# Mutating a nanobody against a TIGR02444 family protein

The target is a TIGR02444 family protein: MNLLNGDDFWLFACDLYSKGDMQTRLLDYQNQQGKNVNLCLLLYYLDSLNLAISQAQLNELEQSIREFDQQVLKPLRATRAYLKANQTEIADYAVIRKELLSAELKLEKQQQQMLVEKMNTLTLEPNSRATNVMLYVGEL

The starting nanobody, numbered sequentially along its chain: QLQLVESGGGLVQAGGSMRLSCAASRNDIFIVMGWHRQAPGKQRELVAKIIETRTDYADSVKGRFTISRDNTKNTVYLQMNSLKVEDTAVYYCAAHTGFDFERYWGQGTQVTVSS

A model of the two together, with the target as the first chain:
């Protein structure tokens, strides 16, 4: 049984963000290749579970979050970035930033849950050498 | 401009205890807060971190060091017991917001453990 737990994925993701060069690498995937960070994190999580995903299954995962990412998260992140770049023009910036990040945190967790729910409909192959993120971000 | 400020470092004899504190200059959301250290001639290494309710420690400090956090003040603490000479290092506070890819470092505080 390969059912994933959304809370376990969230804790894995937060921990992975905190390690070494991972934050820089994830930022590079997002900014250089336009990749979704939550999907990258799920693919690393699957590697940690020794599970391999196919290209077709990866495409299903991407499709499952595409609308939410485009309509909800990308605009929110863009708004936060604009406010940060112009923070001297915003009287209550620190308060506004905290409120936006709080809402974003909940919506990022929602996107992770959407990925988990879709992933749990798929049957993955055991693979102790899985490097699933390479299917998404390309060969190294 | 957000800053992390460490306090509590200094000189202590081996076997002693010390508590480090780190406070953010503003209240913000940090997913991860933690402590790193850098001994002379070595690379900076993670000592301890706290993620929501989960704590992680380097193997070399497990059972001797305790990290804790006061979320109402965005303050993180490192209680260091049973200190050894090899714990001598500059200790840096770190905090990480996650989703905006912002990571903040303190200026560091020297901890020196004498035999």
């Amino acid at each position: 049984m390969n059912l994933l737990n959304g809370d376990d994925f969230w804790l894995f993701a937060c921990d992975l963000y905190s390690k070494g060069d991972m934050q820089t690498r994830l930022l590079d995937y997002q900014n250089q290749q336009g990749k979704n960070v939550n999907l990258c994190l799920l693919l690393y999580y699957l590697d940690s579970l020794n599970l391999a995903i196919s290209q077709a299954q990866l495409n299903e995962l991407e499709q499952s979050i595409r609308e939410f990412d485009q309509q909800v998260l990308k605009p929110l992140r863009a708004t936060r970035a604009y406010l940060k770049a112009n923070q001297t023009e915003i009287a209550d910036y620190a308060v506004i930033r905290k409120e936006l990040l709080s809402a974003e945190l909940k919506l990022e967790k929602q996107q992770q849950q959407m990925l988990v729910e879709k992933m749990n409909t798929l049957t993955l192959e055991p693979n102790s050498r899985a490097t699933n993120v390479m299917l998404y971000v390309g060969e190294l | 401009q957000l800053q992390l400020v460490e306090s509590g470092g200094g000189l202590v004899q081996a076997g002693g205890s010390m508590r480090l504190s780190c406070a953010a200059s503003r209240n913000d959301i940090f997913i991860v807060m933690g402590w790193h250290r850098q001994a002379p001639g070595k690379q900076r290494e993670l000592v301890a971190k706290i993620i929501e309710t989960r704590t992680d420690y380097a193997d070399s400090v497990k059972g001797r060091f305790t990290i804790s956090r006061d979320n109402t003040k965005n303050t993180v603490y490192l209680q260091m017991n049973s200190l050894k000479v090899e714990d001598t290092a500059v200790y840096y506070c770190a905090a990480h917001t996650g989703f905006d890819f912002e990571r903040y470092w303190g200026q560091g505080t020297q901890v020196t453990v004498s035999s």

All structures and outcomes here are computed predictions, plausible but untested by experiment.

## Round 1: N27->Q and K49->R

The binder's N27, in CDR1, hydrogen-bonds to target K98, and its K49, in CDR2, forms a salt bridge with target D15. What happens when both become longer relatives?

The pair scores far below the starting design and is dropped. No reliable pose emerges, so contacts cannot explain the fall, and neither mutation can be singled out.

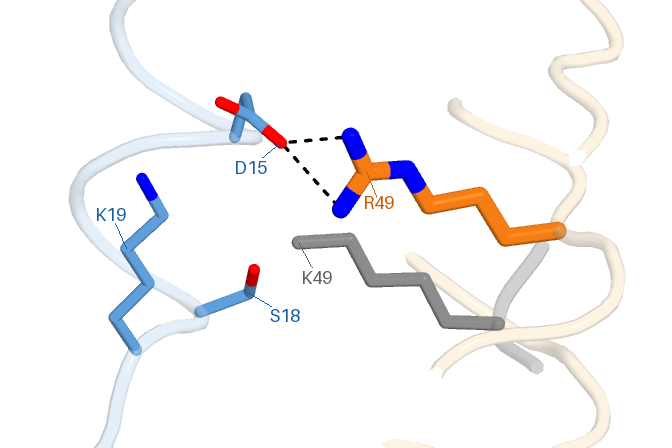
K49->R beside target D15, S18 and K19, with the old side chain gray, the new one orange and target residues blue. These views use one predicted model apiece and draw its polar contacts as dashes; the text follows the consensus of the predictions, so the two can differ.

## Round 2: D100->Y

In CDR3, D100 rests against target R80 and pairs with the charge of target R97. How does an aromatic ring compare?

It is predicted to be helpful, giving a new best design so far. Y100 lies against target L27, Q30, V37 and R77, and hydrogen-bonds to that arginine. Its neighbors adjust, with binder F99 gaining contacts to target A13 and Y17. A broad ring with a polar tip probably suits this partly oily, partly polar patch.

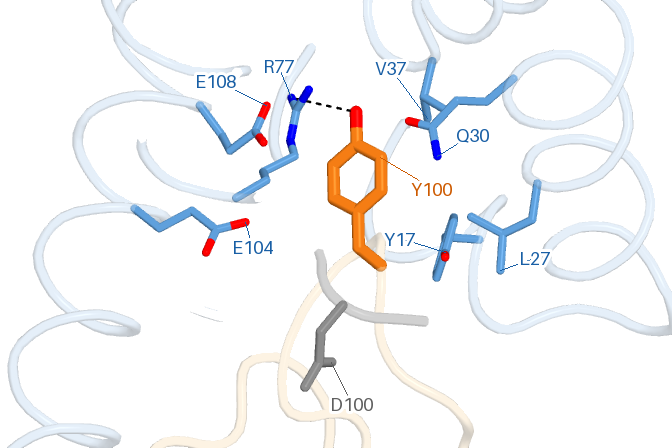
D100->Y among target L27, Q30, V37 and R77.

## Round 3: F101->H

Next along CDR3, F101 touches target R80 and L101 and makes a backbone hydrogen bond to target Q23. Does a smaller, more polar ring matter?

The mutation is predicted to be harmless, but brings no gain and is not kept. H101 retains those contacts and adds hydrogen bonds to target R80 and E104. These may only repay the cost of taking polar groups out of water.

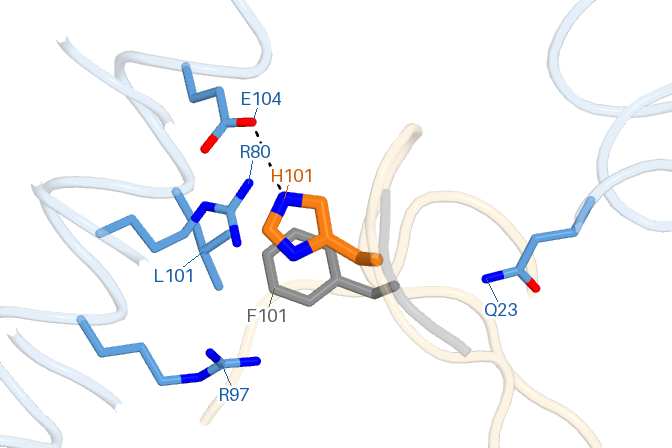
F101->H with target Q23, R80, L101 and E104.

## Round 4: I51->G

I51 in CDR2 covers target L11, C14 and D15. What follows from removing its side chain?

The variant scores far below the best design so far, and cannot be placed on the target with confidence. Glycine probably gives up hydrophobic contact while also loosening the loop. I51 stays.

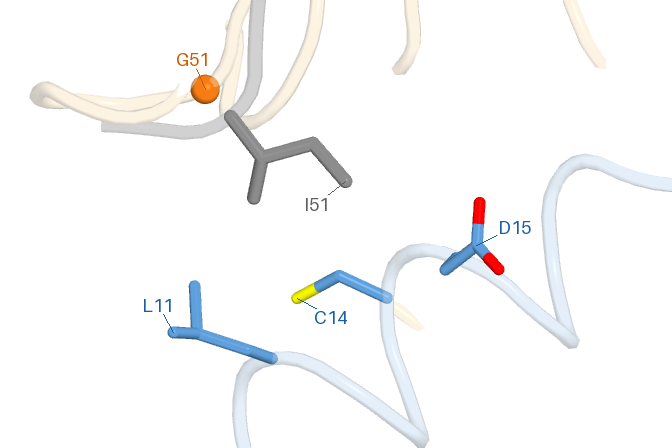
I51->G laid onto the earlier design's pose, near target L11, C14 and D15.

## Round 5: I29->Y and H96->Y

I29 in CDR1 meets target K98 and S102, while H96 in CDR3 meets target S18. What does tyrosine do in both places?

Together the mutations are predicted to be harmful, and neither is kept. Y29 contacts target L105 instead, Y96 adds a hydrogen bond to the backbone of target S18, and binder V32 loses target C14. The extra bulk may shift the loops, though either ring could be responsible.

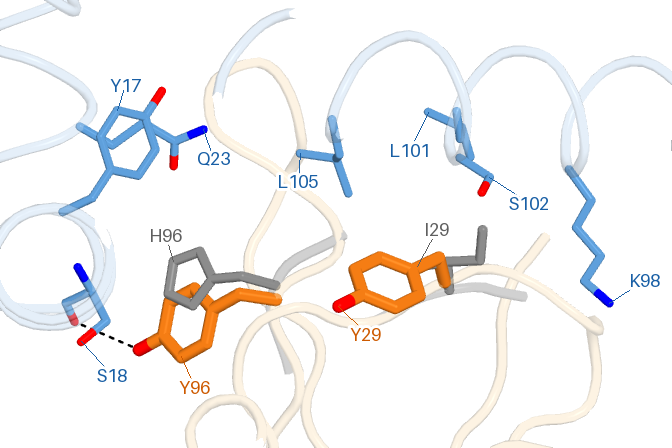
I29->Y and H96->Y with target S18, K98, S102 and L105.

## Round 6: I29->L

Suppose binder I29, still against target K98 and S102, becomes its isomer. Does moving one branch make a difference?

Leucine scores below isoleucine, so I29 remains. L29 touches target L101, S102 and L105 but leaves K98. Losing that lysine contact may be the cost in this design.

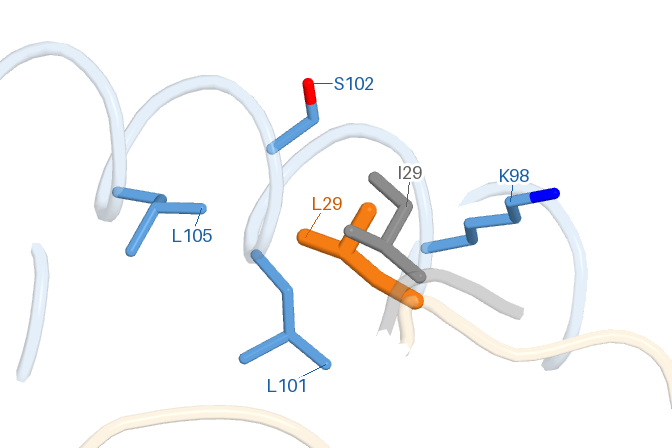
I29->L beside target K98, L101, S102 and L105.

## Round 7: V32->T and Y100->D

V32 in CDR1 sits on target C14, and binder Y100 on target L27, Q30, V37 and R77. What if both become more polar?

The combination is predicted to be very harmful and is discarded. T32 only grazes target C14, D100 returns to target R80 and R97 and also touches L101, and binder H96 loses target S18. Undoing round 2 probably explains part of the drop, while threonine's share is unknown.

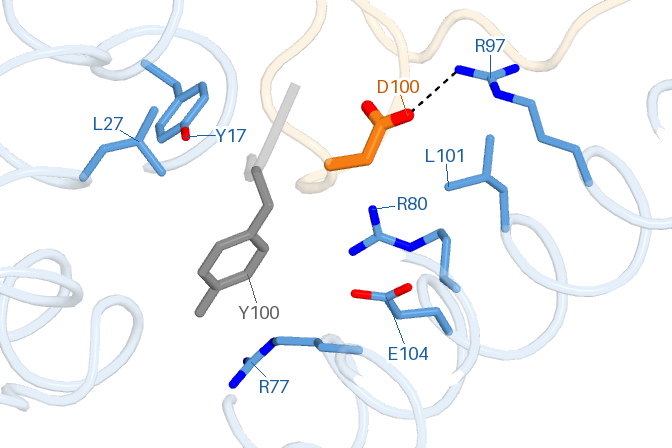
Y100->D with target L27, R77, R80, R97 and L101.

## Round 8: F101->S and E102->Y

Binder F101 leans on target R80 and L101, whereas its neighbor E102 hardly reaches target Q23. What comes of moving the aromatic ring one position along?

The result scores about level with the best design so far, which stands. S101 makes little contact, but Y102 settles against target Q23, T24 and L27, while binder Y100 lets go of that leucine. Gains at one position may offset losses at the other.

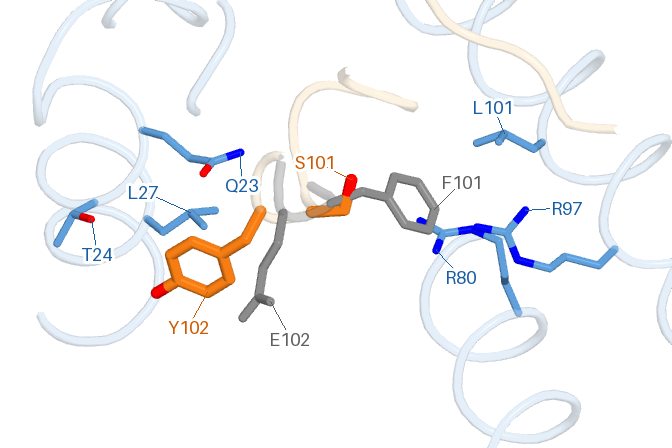
F101->S and E102->Y near target Q23, T24, L27 and R80.

## Round 9: H96->I and E102->P

Binder H96 contacts target S18, and binder E102 still just brushes target Q23. How do two nonpolar replacements fare?

They score above the best design so far, and both are carried forward. I96 reaches target Y17 as well as S18, P102 remains at the margin, and binder R103 gains contact with target S18. Isoleucine may fit well against the tyrosine ring, and proline may stiffen CDR3, but this round cannot separate them.

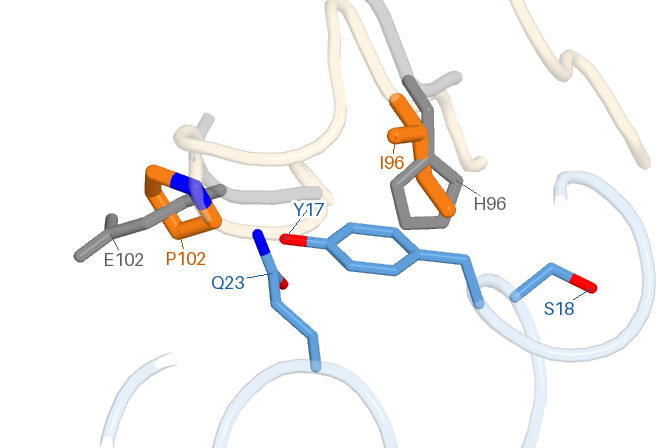
H96->I and E102->P beside target Y17, S18 and Q23.

## Round 10: F101->V

The ring of binder F101 still lies on target R80 and L101. What happens with a short, branched hydrophobe there?

Valine is predicted to be harmful and is set aside. It keeps the backbone hydrogen bond to target Q23 but loses both packing contacts, and farther away CDR1 releases target K98. Valine is probably too short, and unlike the serine in round 8, it has no new tyrosine next door to compensate.

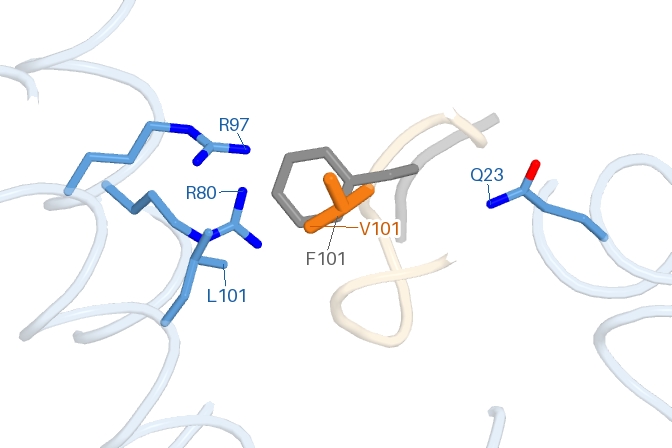
F101->V with target Q23, R80 and L101.

## Round 11: E52->R and F101->H

E52 in CDR2 hydrogen-bonds to target W10 and forms a salt bridge with target K109. What if its charge is reversed while binder F101, on target R80 and L101, becomes histidine?

This pair is predicted to be helpful and joins the best design so far. R52 pairs with target D7, although it sits near the like charge of target K109. H101 hydrogen-bonds to target R80 and makes backbone hydrogen bonds to target Y17 and Q23. Histidine alone was neutral in round 3, which hints that arginine contributes, but CDR3 has changed since then, so the credit remains shared.

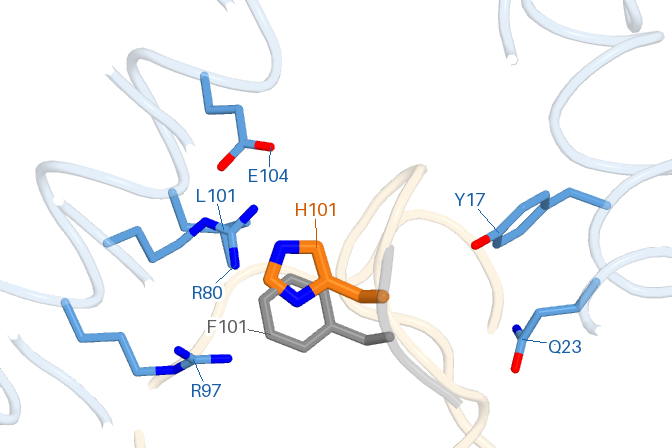
F101->H among target Y17, Q23 and R80.

## Round 12: I29->H and I96->S

Binder I29 now rests on target S102 and L105, and binder I96 on target Y17 and S18. How do polar side chains compare?

They score far below the two isoleucines, which both stay. H29 touches only target L105, and S96 finds no lasting contact. Lost hydrophobic packing is a likely cause, though its division between the sites is unclear.

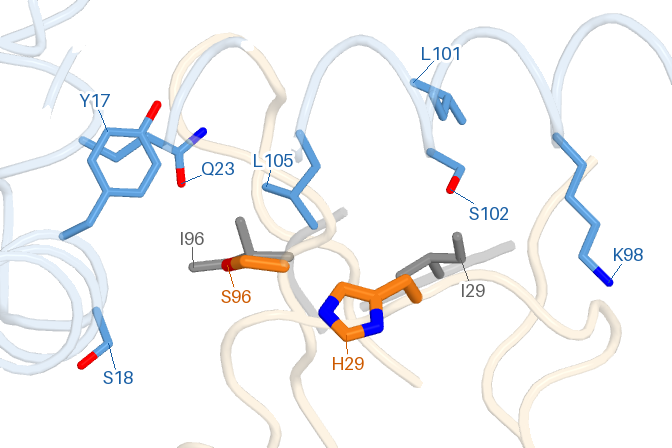
I29->H and I96->S with target Y17, S18, S102 and L105.

## Round 13: R52->E and Y100->G

Binder R52 pairs with target D7, while binder Y100 now contacts target Y17, Q30, V37, R77 and E108. What results from restoring the glutamate and removing the ring?

The change is predicted to be harmful and is not adopted. E52 touches target W10 and L11, G100 keeps only the backbone hydrogen bond to target Y17, and binder H101 stops packing against target R80. The missing ring plausibly matters, but so may the lost salt bridge.

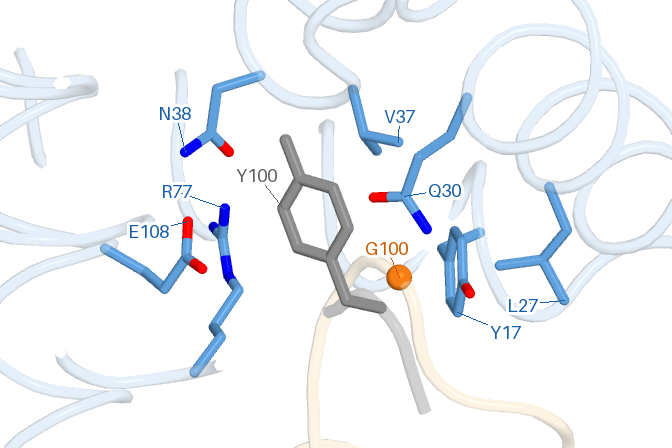
Y100->G near target Y17, Q30, V37, R77 and E108.

## Round 14: I29->V

Binder I29 spans target S102 and L105. Does trimming it by one carbon matter?

Valine scores about the same, and I29 is retained. V29 holds on to target L105 alone, and binder R26 slips off target R97. A small hydrophobic contact with that leucine may be enough.

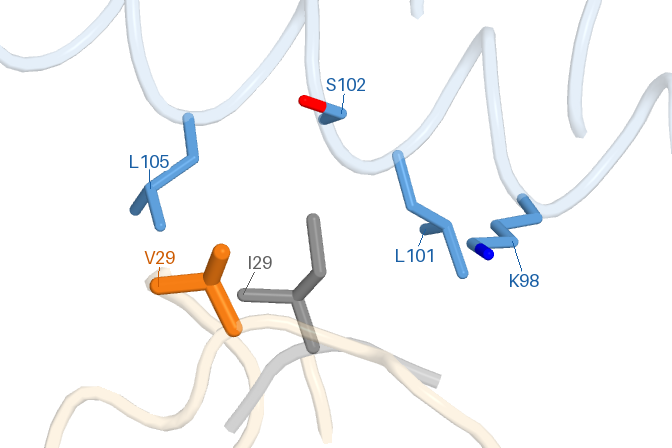
I29->V beside target S102 and L105.

## Round 15: I29->L

With binder I29 on target S102 and L105, how does leucine fare in the present design?

This time it is predicted to be harmless, though it is not kept. L29 preserves both contacts. In contrast to round 6, isoleucine has no contact with target K98 to lose, which may explain why the same mutation gives a different answer.

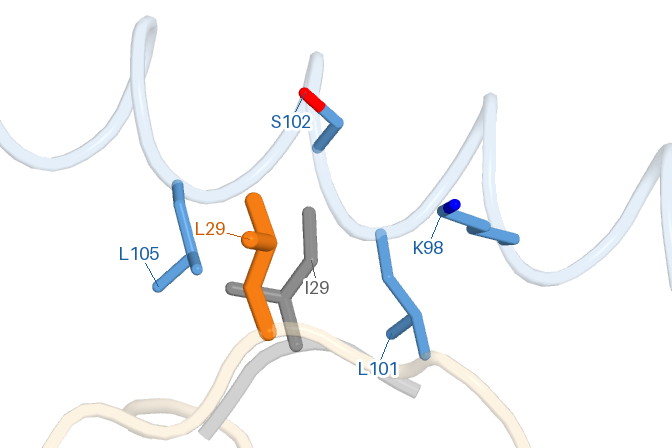
I29->L with target K98, S102 and L105.

## Round 16: I96->H

Binder I96 lies against target Y17 and S18. What if the original histidine returns while binder P102 stays?

The variant scores far below the best design so far, so I96 is kept. Histidine touches the same two residues, so the contacts alone do not explain this. Isoleucine may fit more snugly or be easier to bury. This single mutation shows that I96 matters in its own right, while the value of P102 remains unknown.

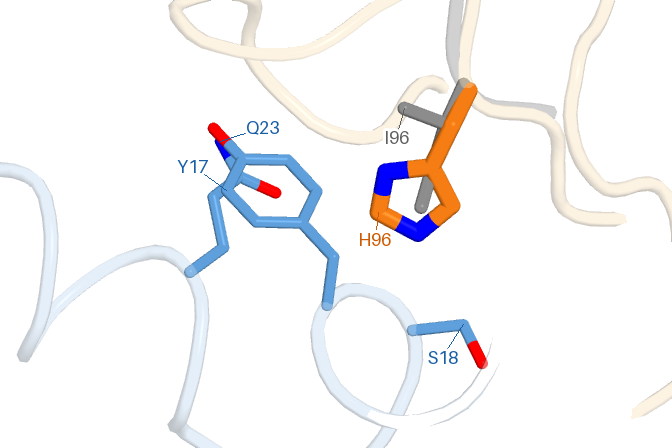
I96->H beside target Y17, S18 and Q23.

## The final design

The best design overall carries E52->R, H96->I, D100->Y, F101->H and E102->P, and scores far above the start, with a confidently predicted interface.

Its sequence is: QLQLVESGGGLVQAGGSMRLSCAASRNDIFIVMGWHRQAPGKQRELVAKIIRTRTDYADSVKGRFTISRDNTKNTVYLQMNSLKVEDTAVYYCAAITGFYHPRYWGQGTQVTVSS

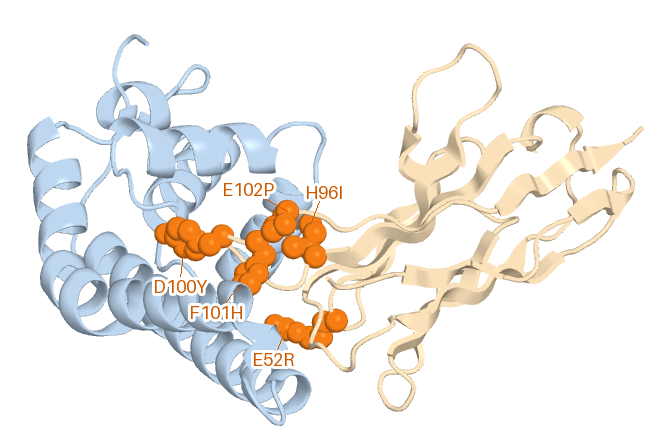
The final complex, with the target pale blue, the binder pale orange and the side chains that differ from the start as orange spheres.

## What does this target want from a binder?

The predictions most clearly favor two CDR3 residues: isoleucine at 96, against target Y17 and S18, and tyrosine at 100, reaching target Q30, V37 and R77. At binder position 101 they favor a ring, histidine or phenylalanine, against target R80. Binder F99 nestles among target W10, A13, C14, Y17 and L41, but is never varied.

In CDR2, they favor keeping hydrophobic I51 over target C14 and D15. Around it, binder K49 and R54 pair with target D15, and binder R52 with target D7, though none of these charges is tested alone. In CDR1, position 29 suits an aliphatic side chain near target L105, with isoleucine the most consistent choice.

The predictions argue against glycine at binder position 51, histidine at 96, aspartate at 100 and valine at 101. Paired mutations also suggest caution with rings at 29, serine or tyrosine at 96, glycine at 100, and lengthening N27 and K49 together.